# Building an antibody around an arginine

An arginine on a loop of the target, a PAAR domain-containing protein from Enterobacterales, lay where the heavy and light chains of a designed antibody Fv met. All the structures and outcomes described here came from model predictions, with no experiment behind them.

Target sequence: MRKIIVKSSPTSTGGKVLEGIETITIDGFGTTLIGMQASCPACLKRVGNIVAKGPHQQFIKGIPIALEGDVVACGCPEGANVLMPLTSRVGVK

Starting Fv: VH: EVQLVQSGAEVKKPGSSVKVSCKASGYDFEYDPFHWVRQAPGQGLEWIGEIVPYNGNTKYNQKFKDRATLTVDKSTSTAYMELSSLRSEDTAVYYCARFDIERRINGFDVWGQGTLVTVSS VL: DIQMTQSPSSVSASVGDRVTITCKASQSIEDYRAWYQQKPGKSPKLLIYKGSNLASGVPSRFSDSGSGTDFTLTISSLQPEDFATYFCQQLNSYPATFGGGTKVEIK

This is the structural model for those sequences.
Amino acid sequence: MRKIIVKSSPTSTGGKVLEGIETITIDGFGTTLIGMQASCPACLKRVGNIVAKGPHQQFIKGIPIALEGDVVACGCPEGANVLMPLTSRVGVK
Amino acid sequence: EVQLVQSGAEVKKPGSSVKVSCKASGYDFEYDPFHWVRQAPGQGLEWIGEIVPYNGNTKYNQKFKDRATLTVDKSTSTAYMELSSLRSEDTAVYYCARFDIERRINGFDVWGQGTLVTVSS
Amino acid sequence: DIQMTQSPSSVSASVGDRVTITCKASQSIEDYRAWYQQKPGKSPKLLIYKGSNLASGVPSRFSDSGSGTDFTLTISSLQPEDFATYFCQQLNSYPATFGGGTKVEIK
Repeated sequence: MRKIIVKSSPTSTGGKVLEGIETITIDGFGTTLIGMQASCPACLKRVGNIVAKGPHQQFIKGIPIALEGDVVACGCPEGANVLMPLTSRVGVK
Repeated sequence: EVQLVQSGAEVKKPGSSVKVSCKASGYDFEYDPFHWVRQAPGQGLEWIGEIVPYNGNTKYNQKFKDRATLTVDKSTSTAYMELSSLRSEDTAVYYCARFDIERRINGFDVWGQGTLVTVSS
Repeated sequence: DIQMTQSPSSVSASVGDRVTITCKASQSIEDYRAWYQQKPGKSPKLLIYKGSNLASGVPSRFSDSGSGTDFTLTISSLQPEDFATYFCQQLNSYPATFGGGTKVEIK
């Protein structure tokens, strides 16, 4: 299945997730929601909102959690900046 | 605190190359691109290019793509700009600068002190 | 490339004056713009970024207003330390480009 994204998770363009819920953590890192922001060093806009890709069935206060493969709407071509799991974290099914 | 410290002024002959260094301190520079900008005497600012320390990826202003080479040494937190085939019109102050992505400061919030490169016969 | 046309090229002003500097982008840059101040012999200093955000330590007499193509830096009451050259910049699309600069000098 898809791994849960947390603050500091890397992105495919060399960026990282900038936000997570500090009170709801996985191994000390805040859980990230759709609509939170990630960086992108590959474009001049530098930051974009996380946009859901595919189905999401896990929510915190009605907002879907961000998952591996969700995208960052930055200045790069649509779909190019993809969220990746933090390497020391266990995925969920 | 956050600082970019550049190498000293250089005098070069036409046709030669120059390599300017920019040492970063006071922050984790790996994910913030280094930018290079020049300013000819009495003129405005001209963007040369950028390099991402994390993966070494570069973007160049098309004007410089055949002559400029940007590199980074992560072990010393130092970026380099090399400009080859120098001409008199390359006489300028060369700046490095950075962009605080994590704080979402969409602008060059820290600049090096500048490096004067003079190209003369 | 996005061209940044900045005007005026210079302005003579007195302490206390309101100074306005305009910048026009050749196509929309949204709010991906910045303003810099540069004093002789010094590096540029960031004043304003991403529309109207003041950089740390920049006094509130500096402001930005405008659209994605036409925008203005205003110094509401010029101070002695404000005599400098000012540059606009776009950070929407590669290559990053600057306006030609505006020198604000003592009348």

Numbering runs sequentially along each chain and follows no antibody scheme. Binder residues are marked heavy or light, and the rest belong to the target.

That arginine, R46, began with a salt bridge to heavy E50 and hydrogen bonds to heavy H35 and light Y94, while heavy P33, F99 and I101 rested against it. Its neighbor K45 paired with light E30. Each step made substitutions in the template, meaning the best design so far.

## The loops around R46

The predicted outcome of step 1, light Y94D, was a large loss of binding. The CDR-L3 tyrosine had covered target C43 and L44 while hydrogen bonding to R46. The variant could not be placed reliably on the target, but aspartate was plausibly too short and polar to do both jobs.

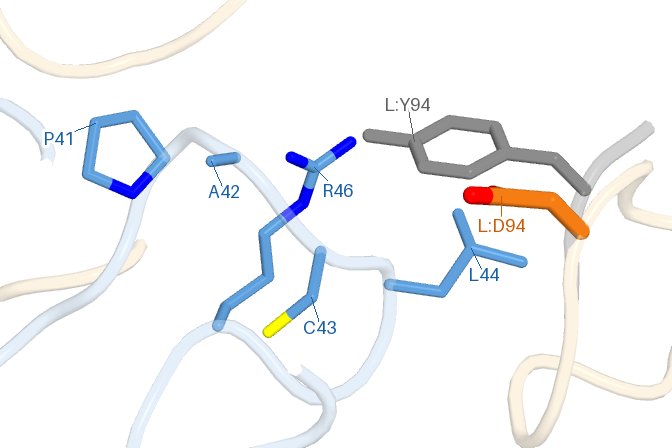
Light Y94D near target P41, A42, C43, L44 and R46, with the old side chain gray, the new one orange and target residues blue. Here and below, any dashes link polar atoms that lie close in one sampled model; the text goes by what most predictions agree on, which may be fewer bonds.

In step 2, the heavy V52Y/N106Y variant's predicted affinity rose, making it the template. In CDR-H2, heavy Y52 kept valine's contact with P41 and also reached G14, lying against it and hydrogen bonding to its backbone. Glycine has no side chain to keep a ring away. In CDR-H3, heavy Y106 traded a hydrogen bond to the K45 backbone for contact with V47. Either substitution could have driven the gain.

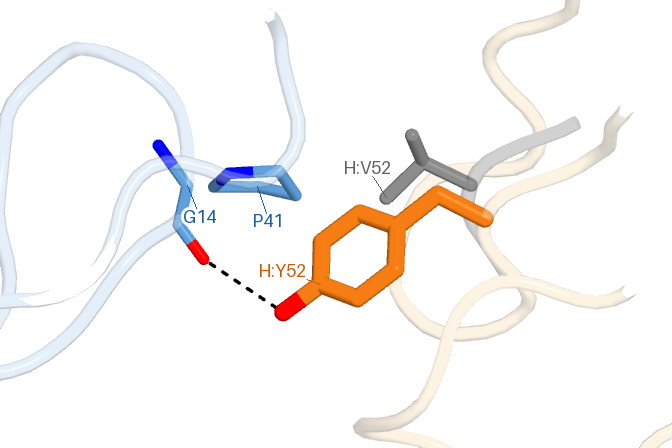
Heavy V52Y beside target G14 and P41.

After light Y32W in step 3, computed affinity was sharply reduced. Both rings lay against K45 from CDR-L1, but in the variant heavy I101 lost S39 and heavy R104 lost V47. The bulkier tryptophan may have shifted how the Fv sat.

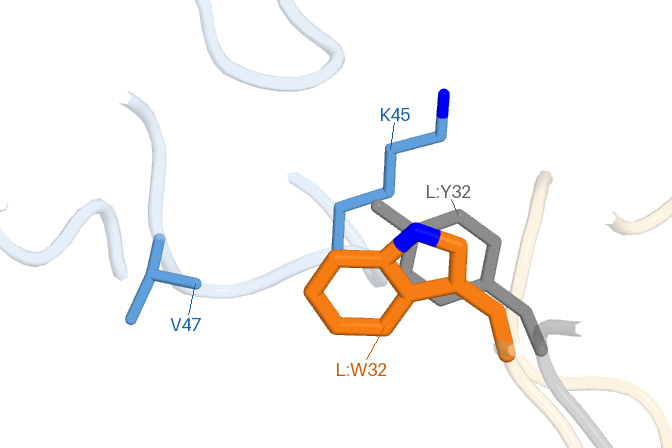
Light Y32W with target K45 and V47.

Step 4, heavy Y106N with light A96E, brought a predicted loss of binding. The restored asparagine gave up V47 and only grazed K45. The new CDR-L3 glutamate met L44 and formed a salt bridge with R46, yet R46 lost its contacts with heavy P33 and H35. An added salt bridge did not guarantee a better interface, though neither substitution could be blamed alone.

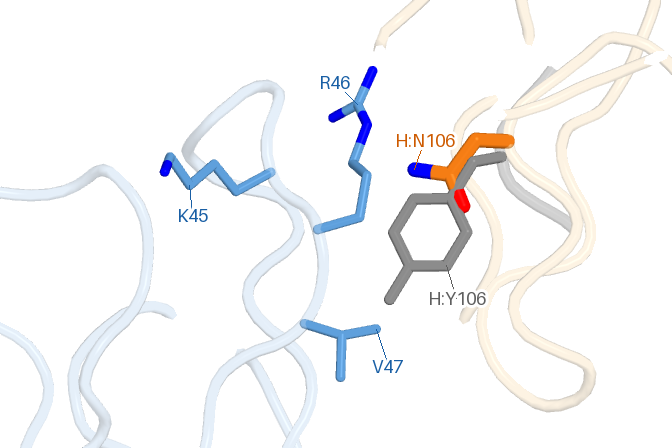
Heavy Y106N with target K45, R46 and V47.

## CDR-H3 and its neighbors

In step 5, the heavy R104K variant's expected affinity stayed about level, and the template kept arginine. That arginine had touched L18 and V47, formed a salt bridge with E19 and hydrogen bonded to Q37. Lysine retained only the Q37 bond, which suggested that a long, positive side chain could serve without those exact contacts.

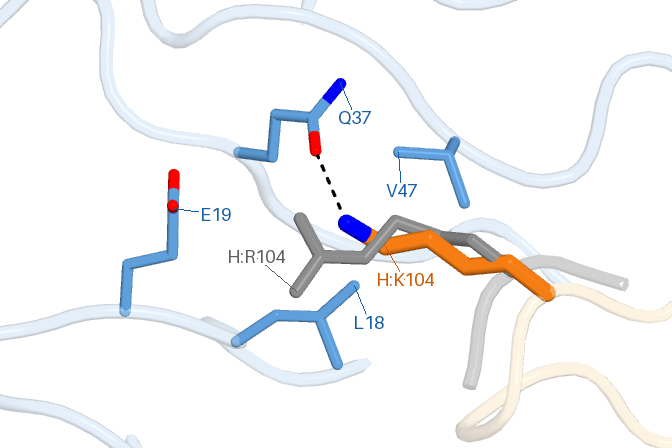
Heavy R104K among target L18, E19, Q37 and V47.

Modelled affinity improved after heavy Y106L in step 6, and leucine entered the template. It merely brushed K45, R46 and V47, where tyrosine had sat against V47. Heavy R104 regained the packing against E19 it had lost in step 2, while heavy I101 left S39 and P41. These contacts did not clearly explain the gain.

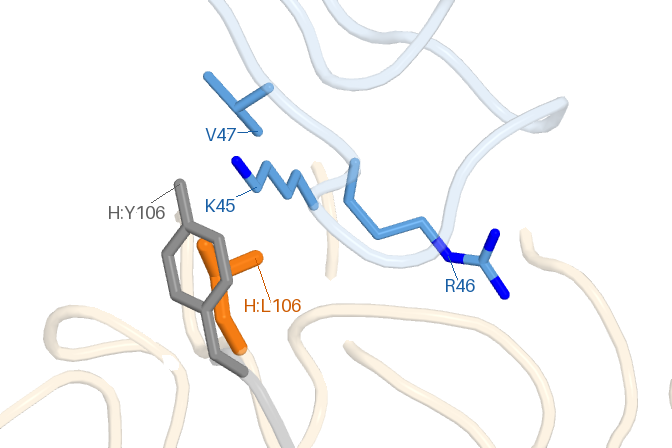
Heavy Y106L beside target K45, R46 and V47.

The computed result of step 7, heavy E50H/E102R, was a severe loss of binding. The glutamates had formed salt bridges with R46 and K16, respectively, and no dependable model of the new complex emerged. Removing acids that faced basic residues, and making one of them positive, probably spoiled the charge match.

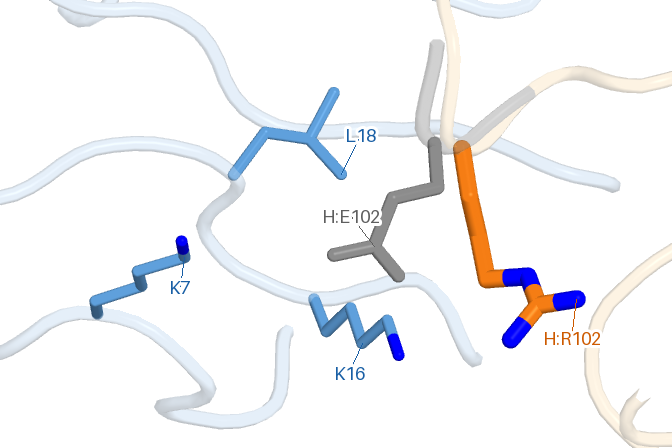
Heavy E102R, overlaid on the earlier design's pose, with target K7, K16 and L18.

## The heavy-chain rim

In step 8, the heavy Y54F/D109A variant's predicted affinity climbed above the template's, and both substitutions were kept. Heavy Y54 had touched G14 in the starting design, but by now neither position held a lasting target contact, before or after the change. Heavy I101 gained contact with L18, so an indirect effect on loop shape was possible.

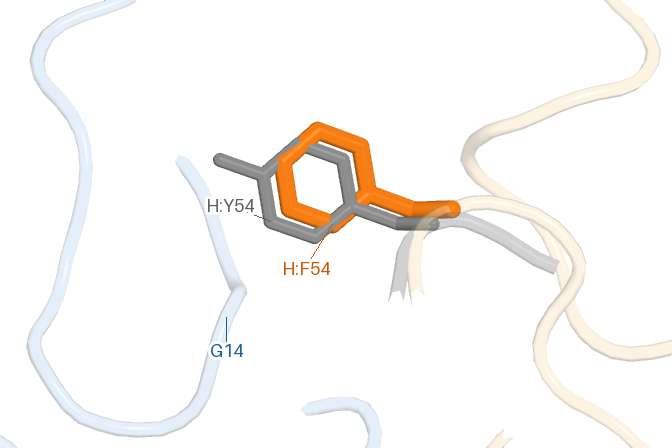
Heavy Y54F near target G14.

Expected affinity improved after heavy F29D in step 9, which also joined the template. The CDR-H1 phenylalanine had made no consistent target contact, and aspartate only skimmed K16. Elsewhere, light N92 gained a hydrogen bond to K45 and heavy H35 lost its bond to R46. Attraction to the nearby lysine may have helped.

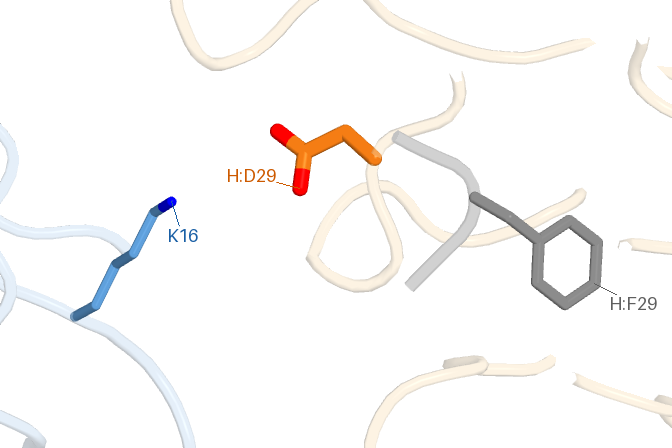
Heavy F29D near target K16, with the old binder overlaid on the new pose.

## The L44 to V47 stretch

Step 10, heavy L106F with light L91F, produced a large predicted loss of binding. Heavy L106 had by then settled against V47, and phenylalanine added L18. Light F91 turned glancing contacts with L44 and K45 into packing, plus a backbone hydrogen bond to K45. However, heavy Y31 lost K16 and heavy Y52 lost G14. The extra bulk may have tightened one side of the interface while lifting the other.

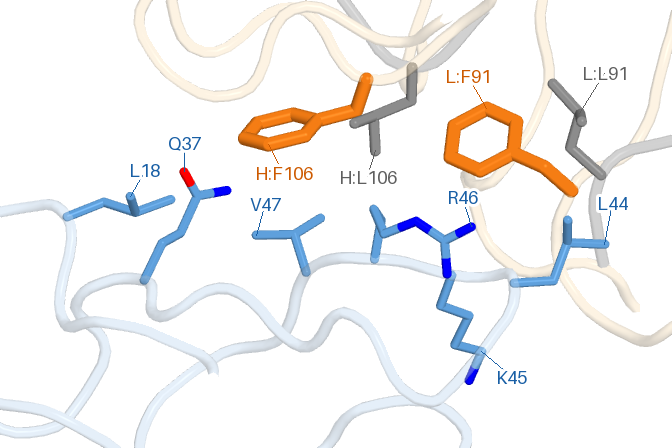
Heavy L106F and light L91F with target L18, Q37, L44, K45, R46 and V47.

In step 11, heavy E50R with light N92Q, computed affinity sank far below the template's. The old residues had held R46 by a salt bridge and K45 by a hydrogen bond, and the variant's placement was uncertain. Repulsion between the new arginine and R46 was a likely cause, though it was not tested separately.

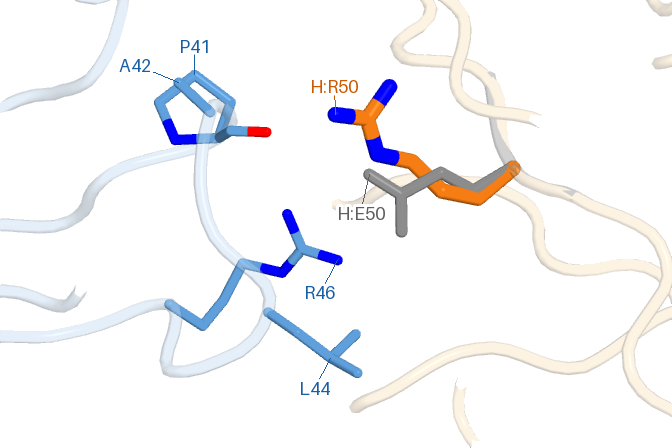
Heavy E50R, overlaid on the earlier design's pose, with target P41, A42, L44 and R46.

After heavy P33D/I101D in step 12, predicted affinity was greatly reduced. Proline had grazed R46, and isoleucine had lain against L18 and R46. Both aspartates formed salt bridges with R46, but its bonds to heavy E50 and light Y94 disappeared, as did the isoleucine's contact with L18. The new acids seemed to compete with the arginine's existing partners.

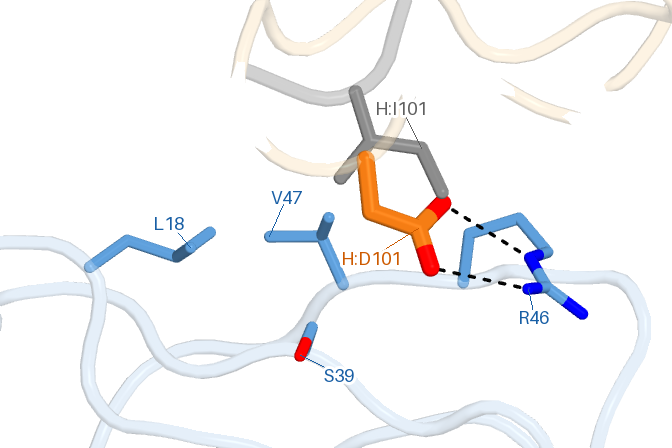
Heavy I101D among target L18, S39, R46 and V47.

## The charged flanks at E19 and K45

The modelled outcome of step 13, heavy R104S, was a large loss of binding. Serine kept the Q37 hydrogen bond but lost L18 and E19. Lysine had shed those contacts without penalty in an earlier template, so the missing length or charge was the likelier cause.

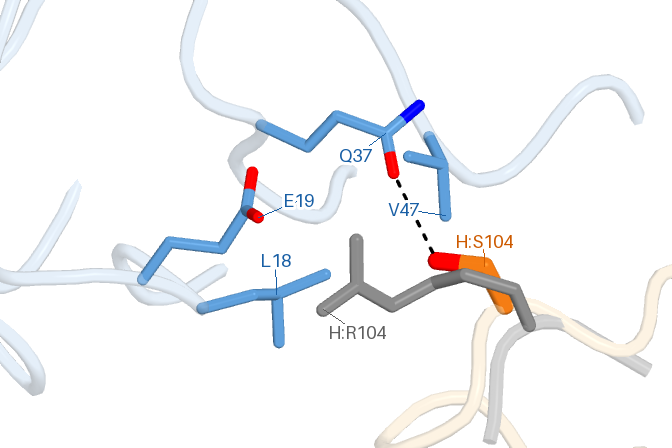
Heavy R104S with target L18, E19, Q37 and V47.

In step 14, heavy K59L with light E30D, expected affinity fell well below the template's. The heavy-chain substitution removed a positive charge and a faint contact with A42. Light D30, one carbon shorter than glutamate, no longer made the salt bridge to K45. Reach may have mattered, although the two effects could not be separated.

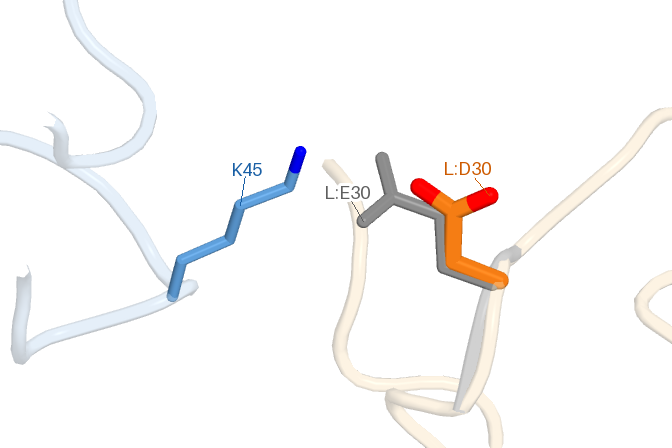
Light E30D beside target K45.

Computed affinity after heavy R104D in step 15 was steeply reduced. Aspartate lost arginine's hold on L18 and E19 and scarcely reached Q37 and V47. Its negative charge probably also sat poorly near E19.

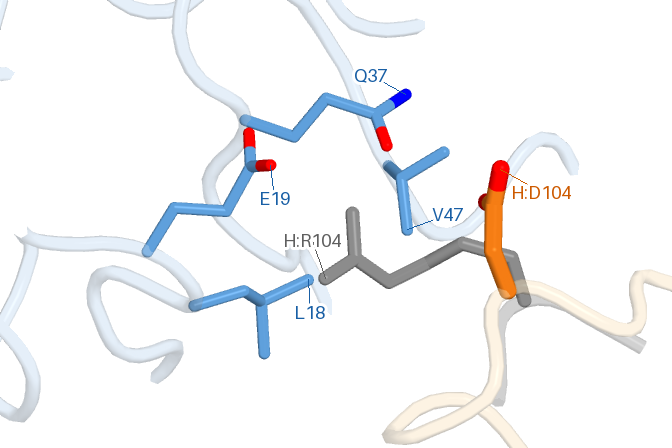
Heavy R104D with target L18, E19, Q37 and V47.

Step 16, heavy R104H, gave a large predicted loss of binding. Histidine preserved the packing against L18 and E19 and the Q37 hydrogen bond, but not the salt bridge. Since histidine is mostly neutral and lysine had been tolerated, positive charge on a long side chain best fitted the results at this position.

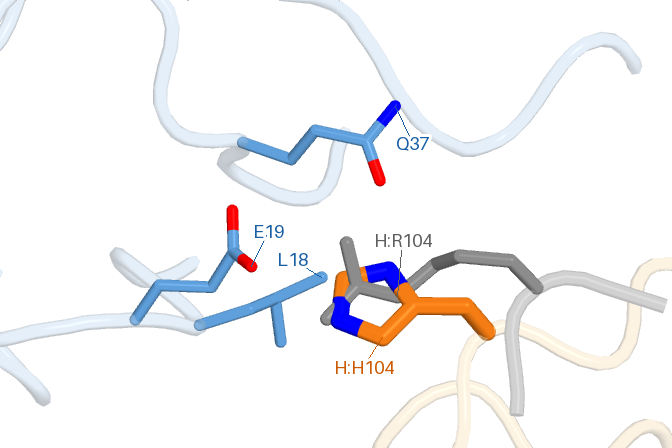
Heavy R104H with target L18, E19 and Q37.

## The whole interface

The best design carried heavy F29D/V52Y/Y54F/N106L/D109A with an unchanged light chain. It was predicted to bind far better than the starting Fv, with a confidently modelled interface.

Final Fv: VH: EVQLVQSGAEVKKPGSSVKVSCKASGYDDEYDPFHWVRQAPGQGLEWIGEIYPFNGNTKYNQKFKDRATLTVDKSTSTAYMELSSLRSEDTAVYYCARFDIERRILGFAVWGQGTLVTVSS VL: DIQMTQSPSSVSASVGDRVTITCKASQSIEDYRAWYQQKPGKSPKLLIYKGSNLASGVPSRFSDSGSGTDFTLTISSLQPEDFATYFCQQLNSYPATFGGGTKVEIK

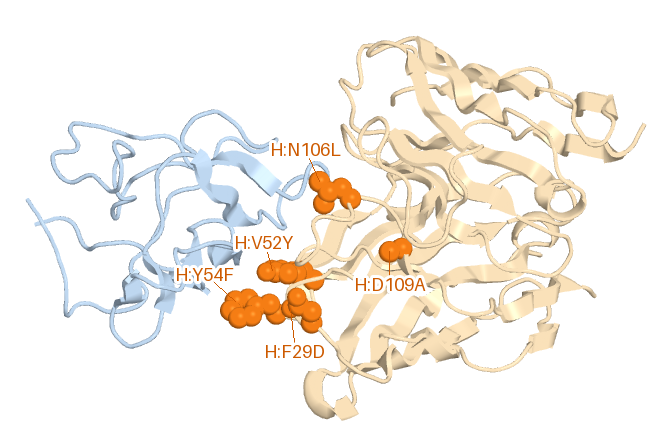
The final complex, with the target pale blue, the binder pale orange and side chains that differ from the start as orange spheres.

The predictions favored holding R46 with an acid at heavy 50, a tyrosine at light 94 and the nonpolar side chains of heavy F99 and I101. Next door, the preferred design met K45 with light E30, Y32 and N92.

Around that core, they favored a long, positive residue at heavy 104, facing E19 and Q37, and leucine over tyrosine at heavy 106, beside V47. An acid did better than phenylalanine at heavy 29, near where heavy Y31 met K16. Tyrosine at heavy 52 covered G14 and P41, although it, like heavy F54 and A109, arrived only as part of a pair.

The predictions argued against aspartate at light 94, tryptophan at light 32, and serine, histidine or aspartate at heavy 104. Paired substitutions also cautioned against removing the heavy E50 charge, shortening light E30, crowding extra acids around R46 or adding bulky rings beside K45 and V47. New contacts tended to fare poorly when they displaced the ones already holding the site.